# Nanobody variants against the DRBM domain of a Xenopus protein kinase activator

The target is the DRBM domain of interferon-inducible double-stranded RNA-dependent protein kinase activator A homolog B, from Xenopus laevis.

Target sequence: TPIQLLHEFGTKTGNHPVYTLEKAEGQAHNPSFTFRLVIGDITSLGEGPSKKTPKQKAAEFALNILRG

Starting nanobody, numbered sequentially along the chain: EVQLVESGGGVVQPGRSLRLSCAASGFTISYYAMHWVRQAPGKGLEWIGNIGLLGGTNYNPSLKSLVTISRDDSTNTLYLQMNSLRAEDTAIYYCARLAYSVTPHGRTLSGGYWGKGTLVTVSS

Folding the sequences together gives this model.
Amino acid sequence: TPIQLLHEFGTKTGNHPVYTLEKAEGQAHNPSFTFRLVIGDITSLGEGPSKKTPKQKAAEFALNILRG
Amino acid sequence: EVQLVESGGGVVQPGRSLRLSCAASGFTISYYAMHWVRQAPGKGLEWIGNIGLLGGTNYNPSLKSLVTISRDDSTNTLYLQMNSLRAEDTAIYYCARLAYSVTPHGRTLSGGYWGKGTLVTVSS
């Protein structure tokens, strides 16, 4: 998974991913969550409902930049 | 403590080639995307290209045939090879480690660490 790959990248390079819940909004039946990921020079935002993994989306965006 | 120091600039004749170096300290160069940018006299900044962590390169389409970016991980050094130099290539050349901000809507580059620059003058 992108989260695992970023963890492995962090172990190898010292650039460890840091995830923060940036925002939680909306109503209980239609929530929206935003996670912020910082890894090295990359700041990435992922968004999604409570049953999705916005953390996973943020990791995916960052991994795409790292791969080039 | 992050430092970037460019070298290899100078006066060269049109049609010649020149390789610029950028010595990095305070970080491992292969763990970051690295960029070359230039500024001609009286002009704005012009992005030349970058090299990503896995060695992939991207170039400004208008310069793609004239430049090659590489790096040597063992010496922590970034390179810019320039060929068939023209008077319009006269500029201060900078290496930079830039920051990315990425959202579902796109990405932007900003800020970062810059070297002092090295002057290249192409003159007959």
């Amino acid at each position: 998974t992108p989260i695992q790959l970023l963890h492995e990248f962090g172990t190898k390079t010292g650039n460890h991913p840091v995830y923060t819940l940036e925002k939680a909004e909306g109503q209980a039946h239609n929530p929206s969550f935003t996670f912020r990921l910082v890894i090295g020079d990359i700041t990435s935002l992922g968004e999604g409902p409570s049953k999705k993994t916005p953390k996973q989306k943020a990791a995916e965006f960052a991994l795409n930049i790292l791969r080039g | 403590e992050v430092q970037l120091v460019e070298s290899g600039g100078g006066v060269v004749q049109p049609g010649r080639s020149l390789r610029l170096s950028c010595a990095a300290s305070g970080f491992t160069i292969s763990y970051y995307a690295m960029h070359w940018v230039r500024q001609a006299p009286g002009k704005g900044l012009e992005w030349i290209g970058n090299i990503g962590l896995l060695g992939g390169t991207n170039y400004n389409p208008s310069l793609k045939s004239l430049v090659t970016i590489s790096r040597d991980d063992s010496t922590n050094t970034l390179y810019l090879q320039m060929n068939s130099l023209r008077a319009e290539d006269t500029a201060i050349y900078y290496c930079a480690r830039l920051a990315y901000s990425v959202t579902p809507h796109g990405r932007t580059l900003s800020g970062g660490y810059w070297g002092k620059g090295t002057l290249v003058t192409v003159s007959s």

All structures and outcomes described here are computed predictions, and none comes from an experiment.

## CDR3 and CDR1 along the target's strand and helices

The V102I mutant is predicted to be on par with the starting design, which serves as the running best. In CDR3, Val102 makes backbone hydrogen bonds with the target's strand at Thr43 and Leu45, and rests against Ser44, Phe61 and Ile65. Isoleucine, also branched and hydrophobic, keeps the same partners with no evident gain from its extra carbon. Valine stays.

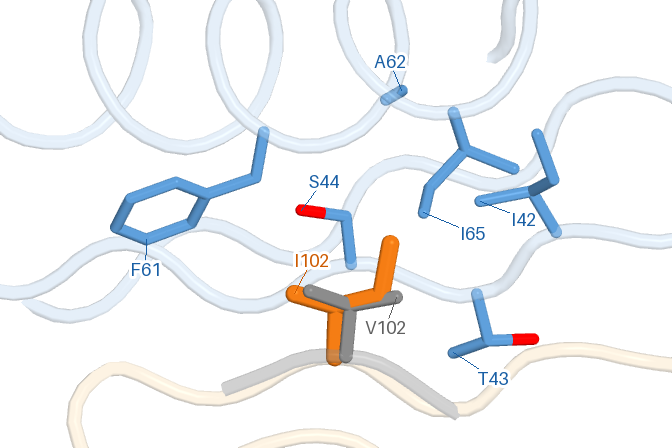
V102I, with the old side chain in gray, the new one in orange and target residues, including Ser44, Phe61 and Ile65, in blue. Each close-up shows one of several predicted models, with close polar atoms joined by dashes; the text follows the consensus of the predictions, so the two can differ.

Swapping in L98E and R107S together is expected to lower affinity. Both lie in CDR3, where Leu98 grazes the target's Asp41 and Arg107 lies against its Ile65. The mutant cannot be placed reliably, so its contacts are unknown. A glutamate near Asp41 could be repelled, but the effects of the two swaps cannot be separated, and neither is kept.

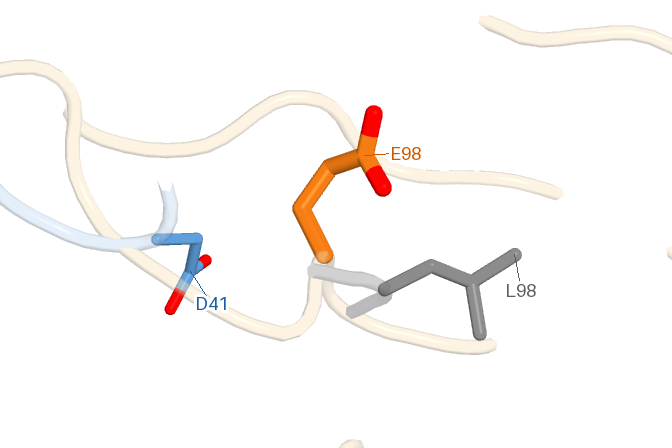
L98E near target Asp41, with the mutant laid onto the earlier design's pose.

Relative to the running best, Y31N with L98V is predicted to bind worse. Tyr31 in CDR1 leans on the target's helix at Thr13, while Leu98 only skims its Asp41. Both replacements are smaller, and asparagine gives up a broad aromatic face. With no dependable model of this complex, either swap could be responsible, and both are dropped.

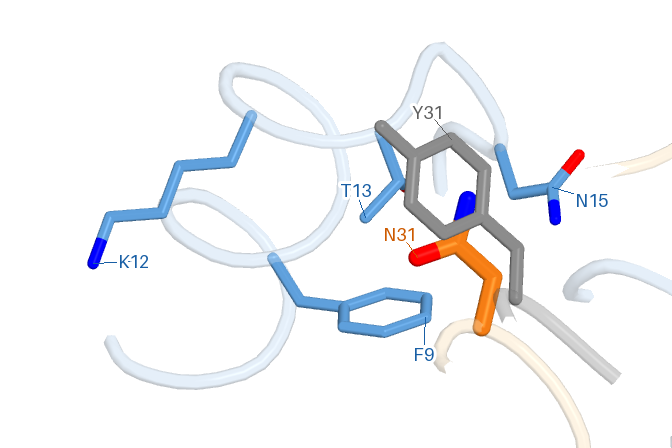
Y31N beside target Phe9, Lys12, Thr13 and Asn15.

The single mutant Y31L is expected to bind less tightly than the running best. Its position on the target is also uncertain. Since leucine is hydrophobic too, the result suggests that the contact with target Thr13 depends on something more particular to tyrosine, perhaps its reach or flat ring. Tyr31 stays.

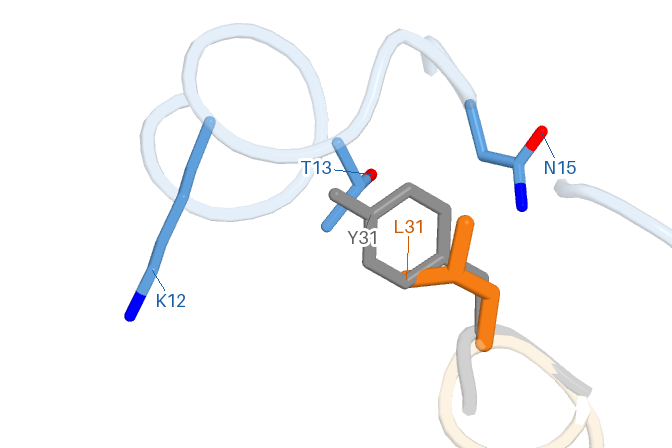
Y31L beside target Lys12, Thr13 and Asn15.

## Around the target's C-terminal helix

For R107V, the prediction is a large improvement. Both arginine and valine touch the target's Ile65, although the binder's Val102 loses its own contact with that residue in the mutant. A compact nonpolar side chain plausibly suits this hydrophobic spot better than a long, flexible, charged one. This mutant becomes the running best.

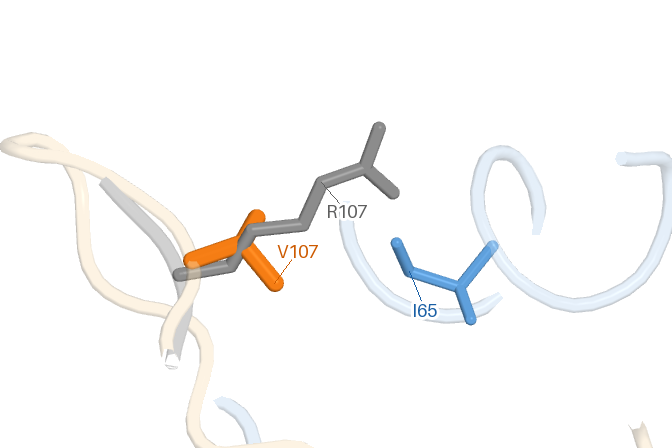
R107V next to target Ile65.

With L54Y and N58P, the binder is predicted to perform like the running best. These CDR2 positions only brush the end of the target beforehand. Afterwards, Tyr54 settles against target Arg67 and Pro58 against target Gly68. The closer fit at the chain's tip brings no clear net benefit, and the pair is not carried forward.

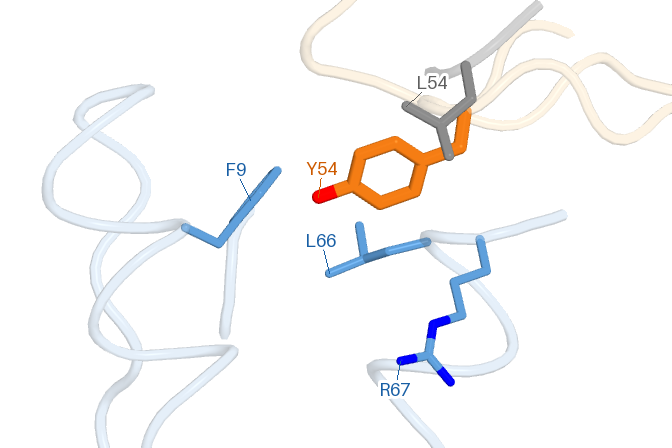
L54Y with target Phe9, Leu66 and Arg67.

## CDR3 where strand meets helix

The Y100M mutant is modelled as a looser binder than the running best. Tyr100 pairs its backbone with the target's Asp41 and Thr43 and lies against Ile42 and Ile65. Methionine keeps the hydrogen bonds and Ile65 but loses Ile42, perhaps because a slender chain covers less than a ring. Elsewhere, Leu53 leaves target Phe9, and Val102 replaces Val107 against target Ile65. Tyrosine is retained.

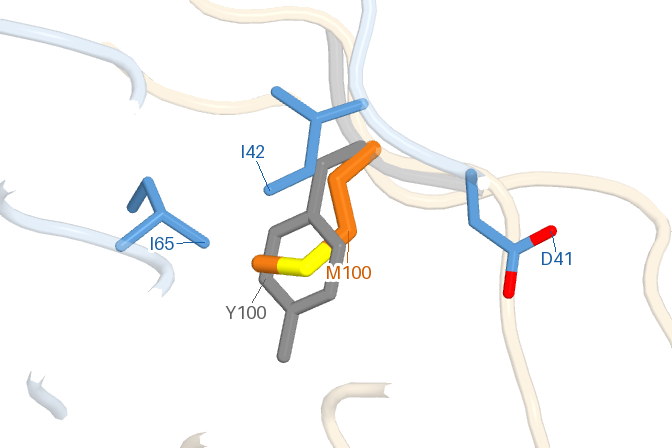
Y100M with target Asp41, Ile42 and Ile65.

T103N is expected to leave affinity intact. In the running best, Thr103 makes only glancing contact with the target's Leu45 and Phe61, and asparagine does the same. Exchanging small polar residues at such a lightly engaged position seems to matter little, and threonine stays.

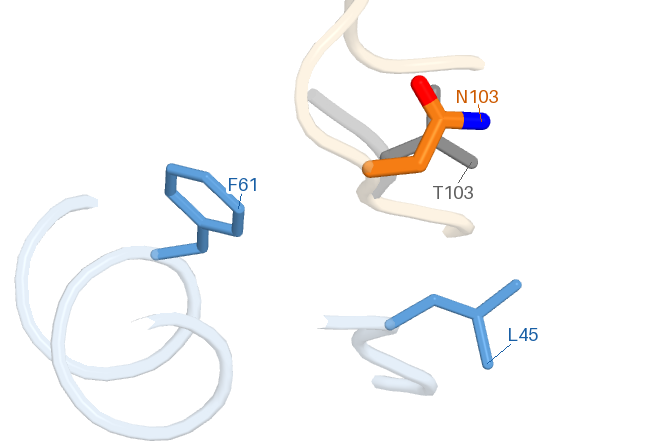
T103N near target Leu45 and Phe61.

Compared with the running best, A99S plus V102I is predicted to bind about the same. Serine, like alanine, hardly reaches the target's Asp41. Ile102 preserves the backbone pairing and adds contact with target Ile42, but the binder's Leu53, Pro104 and Val107 come away from target Phe9, Phe61 and Ile65, respectively. Gains and losses may cancel, and neither swap is kept.

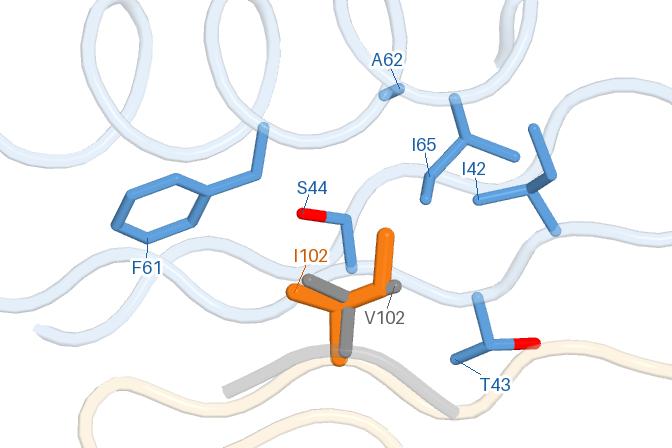
V102I among target residues including Ile42, Ser44 and Phe61.

The V107I mutant is expected to bind about as well as the running best. Isoleucine sits against the target's Ile65 just as valine does. The position appears to accept either branched hydrophobic residue without rewarding the larger one, so Val107 remains.

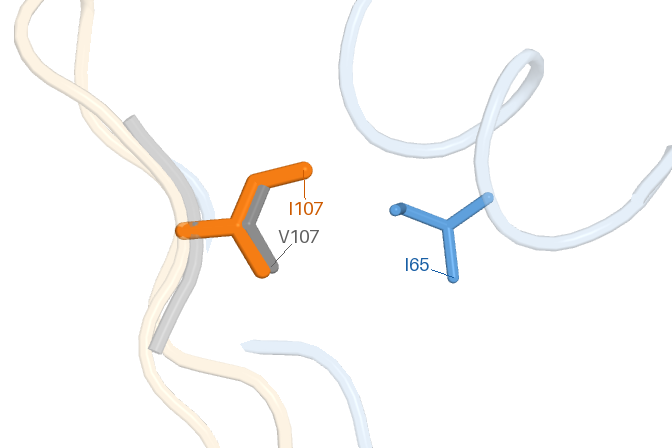
V107I next to target Ile65.

## The target's loops at Asp41 and Asn15

A99K comes out as a predicted improvement. This CDR3 position has only marginal contact with the target's Asp41 before and after the swap, so the contacts do not explain the gain. Longer-range attraction between lysine and the acidic side chain is one possibility. Lys99 joins Val107 in the running best.

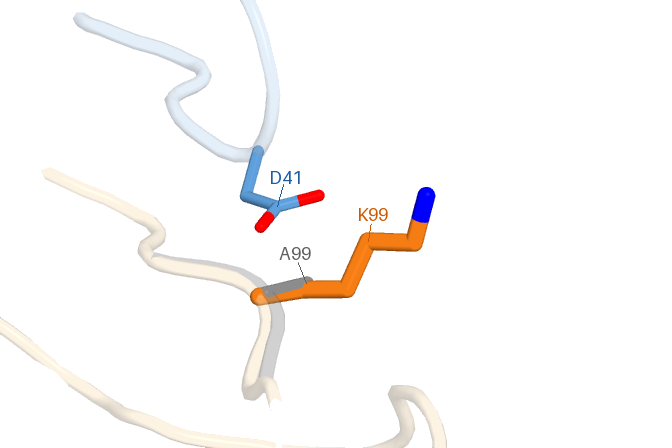
A99K near target Asp41.

With Y32H, the binder is predicted to underperform the running best. Tyr32 in CDR1 hydrogen-bonds to the target's Asn15 and nestles against both Asn15 and Asp41. The shorter histidine forms a hydrogen bond to Asp41 instead, which apparently does not make up for losing the span between the two loops. The swap is dropped.

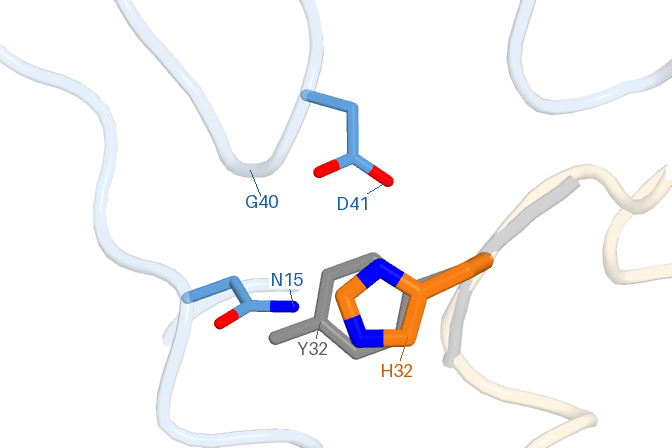
Y32H with target Asn15, Gly40 and Asp41.

The Y32V mutant is predicted to bind more loosely than the running best. Valine has no ring and no side-chain hydrogen-bonding group, and it retains only a faint touch on the target's Asp41. Both replacements at this position lose target Asn15, which suggests that tyrosine's length and hydroxyl matter. Tyr32 stays.

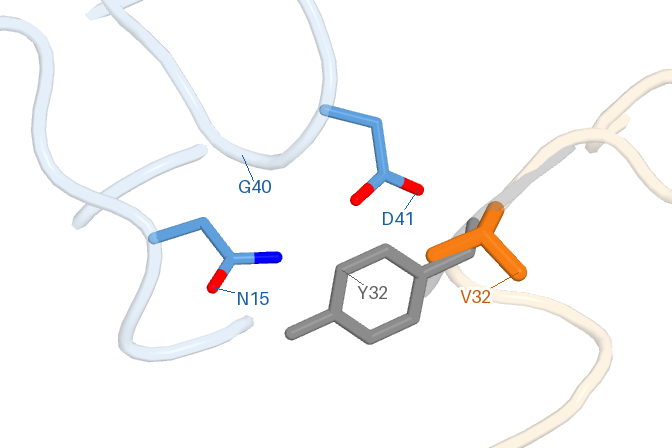
Y32V with target Asn15, Gly40 and Asp41.

R97N is expected to lower affinity sharply. Arg97, at the base of CDR3, presses against the target's Asp41 and forms a salt bridge with it. Asparagine is shorter and neutral, and the mutant has no trustworthy bound arrangement. Loss of the charge pair is the likely cause, and arginine is retained.

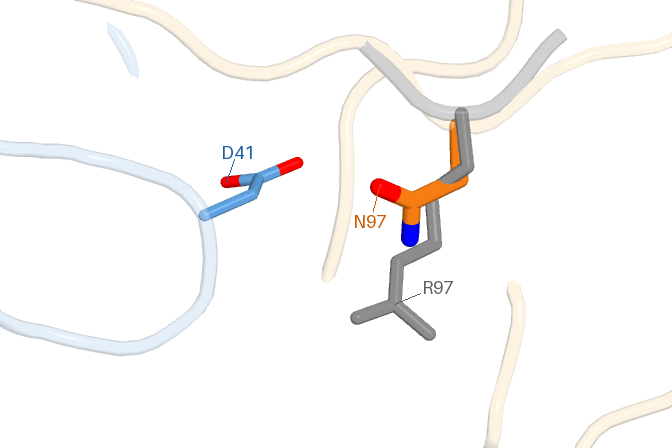
R97N near target Asp41.

## CDR3 and CDR2 around the target's Phe61 and Phe9

Relative to the running best, P104K is predicted to bind about the same. Pro104 in CDR3 rests on the target's Glu47 and Phe61. Lysine keeps Phe61 and makes a salt bridge with Glu47, while the neighbouring Thr103 closes onto target Leu45. The new charge pair may only offset the loss of proline's rigidity, and Pro104 stays.

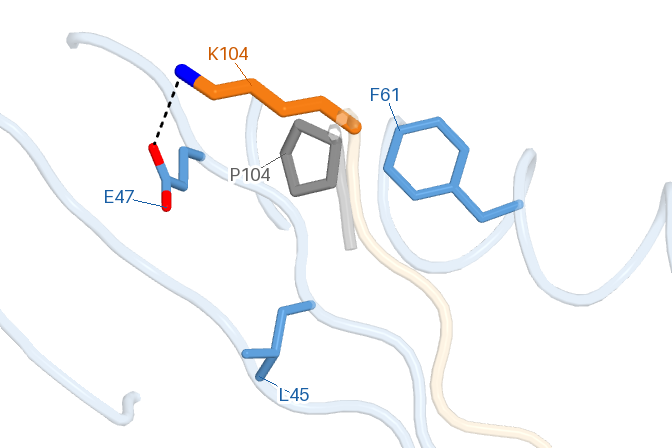
P104K with target Leu45, Glu47 and Phe61.

The mutant combining L53P and S101L is expected to bind far more tightly than the running best. In CDR2, Pro53 keeps leucine's contacts with the target's Phe9 and Leu66. Its neighbour Leu54 now reaches both as well and gains a backbone hydrogen bond to Leu66. In CDR3, Leu101 lies against target Thr43, which serine scarcely meets, while Val107 loses target Ile65.

Proline may hold CDR2 in a favorable shape, and leucine may cover more of the strand, but neither swap is tested alone, so the credit cannot be divided. Both enter the running best.

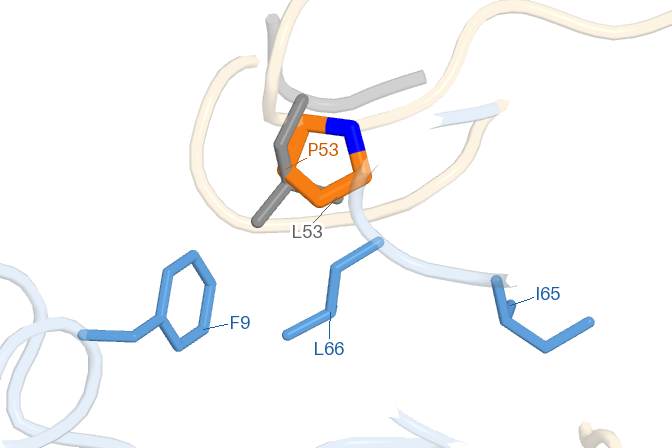
L53P with target Phe9, Ile65 and Leu66.

## CDR3 beside the target's Asp41 and Ile42

Y100H is predicted to be a neutral change. Histidine preserves the backbone hydrogen bonds to the target's Asp41 and Thr43 and, unlike methionine in an earlier background, touches both Ile42 and Ile65. This suggests that a flat ring is the useful feature. Elsewhere, Val107 regains target Ile65 and Pro104 loses target Glu47. Tyrosine stays.

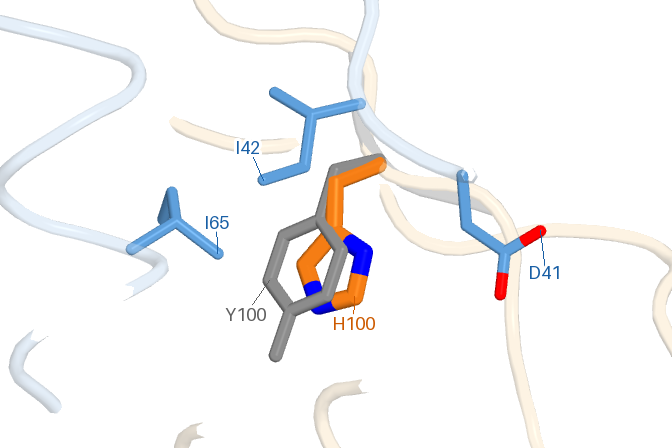
Y100H with target Asp41, Ile42 and Ile65.

With R97K, the modelled binder performs like the running best. Lysine maintains both the close contact and the salt bridge with the target's Asp41. Set beside the asparagine mutant, this points to a need for a long, positively charged side chain, which either residue supplies. Arg97 remains.

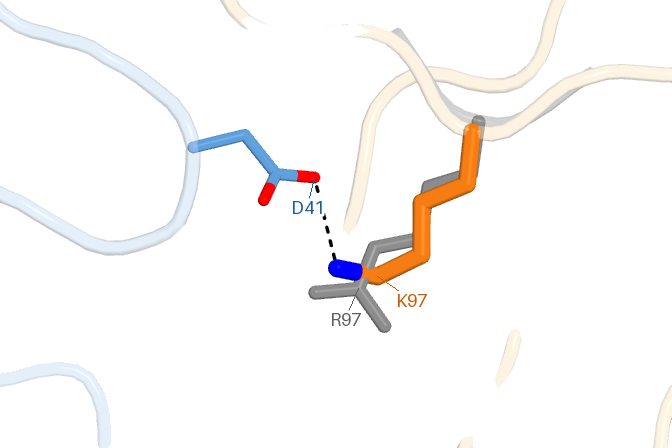
R97K near target Asp41.

## The whole interface

The best design overall carries L53P, A99K, S101L and R107V. It is predicted to bind far better than the starting nanobody, and its interface is modelled with confidence.

Final sequence: EVQLVESGGGVVQPGRSLRLSCAASGFTISYYAMHWVRQAPGKGLEWIGNIGPLGGTNYNPSLKSLVTISRDDSTNTLYLQMNSLRAEDTAIYYCARLKYLVTPHGVTLSGGYWGKGTLVTVSS

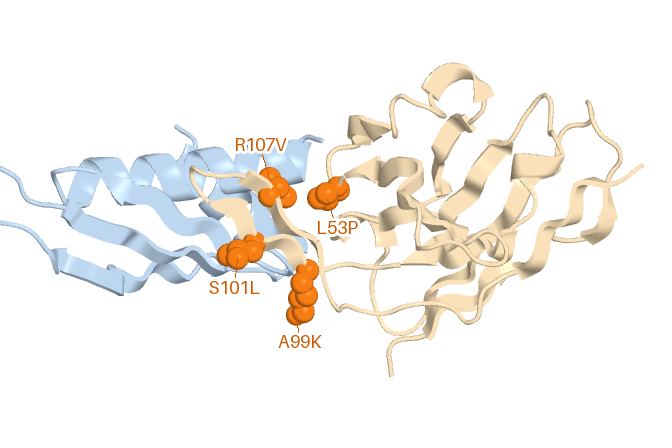
The final complex, with the target in pale blue, the binder in pale orange and the side chains that differ from the start as orange spheres.

The predictions favor a CDR3 that pairs its backbone with the target's Asp41, Thr43 and Leu45 through binder positions 100 and 102. Position 100 does best with a ring, either tyrosine or histidine, while 102 accepts valine or isoleucine. The same branched hydrophobic residues suit position 107, near target Ile65. Pro53 and Leu101 are favored as a pair, with CDR2 lying against the target's Phe9 and Leu66 and Leu101 against its Thr43.

Around the target's Asp41, the predictions favor positive charge: arginine or lysine at binder position 97 for the salt bridge, and lysine at 99. In CDR1 they favor tyrosine at both 31 and 32, meeting the target's Thr13 and Asn15, respectively. Added contacts with the target's Glu47 or its terminal Arg67 and Gly68 do not by themselves bring a predicted gain.

The binder choices that the predictions disfavor are a short neutral residue such as asparagine at 97, arginine at 107, methionine at 100, and smaller replacements for either CDR1 tyrosine. Swaps at Leu98 also call for caution, although they appear only alongside other changes.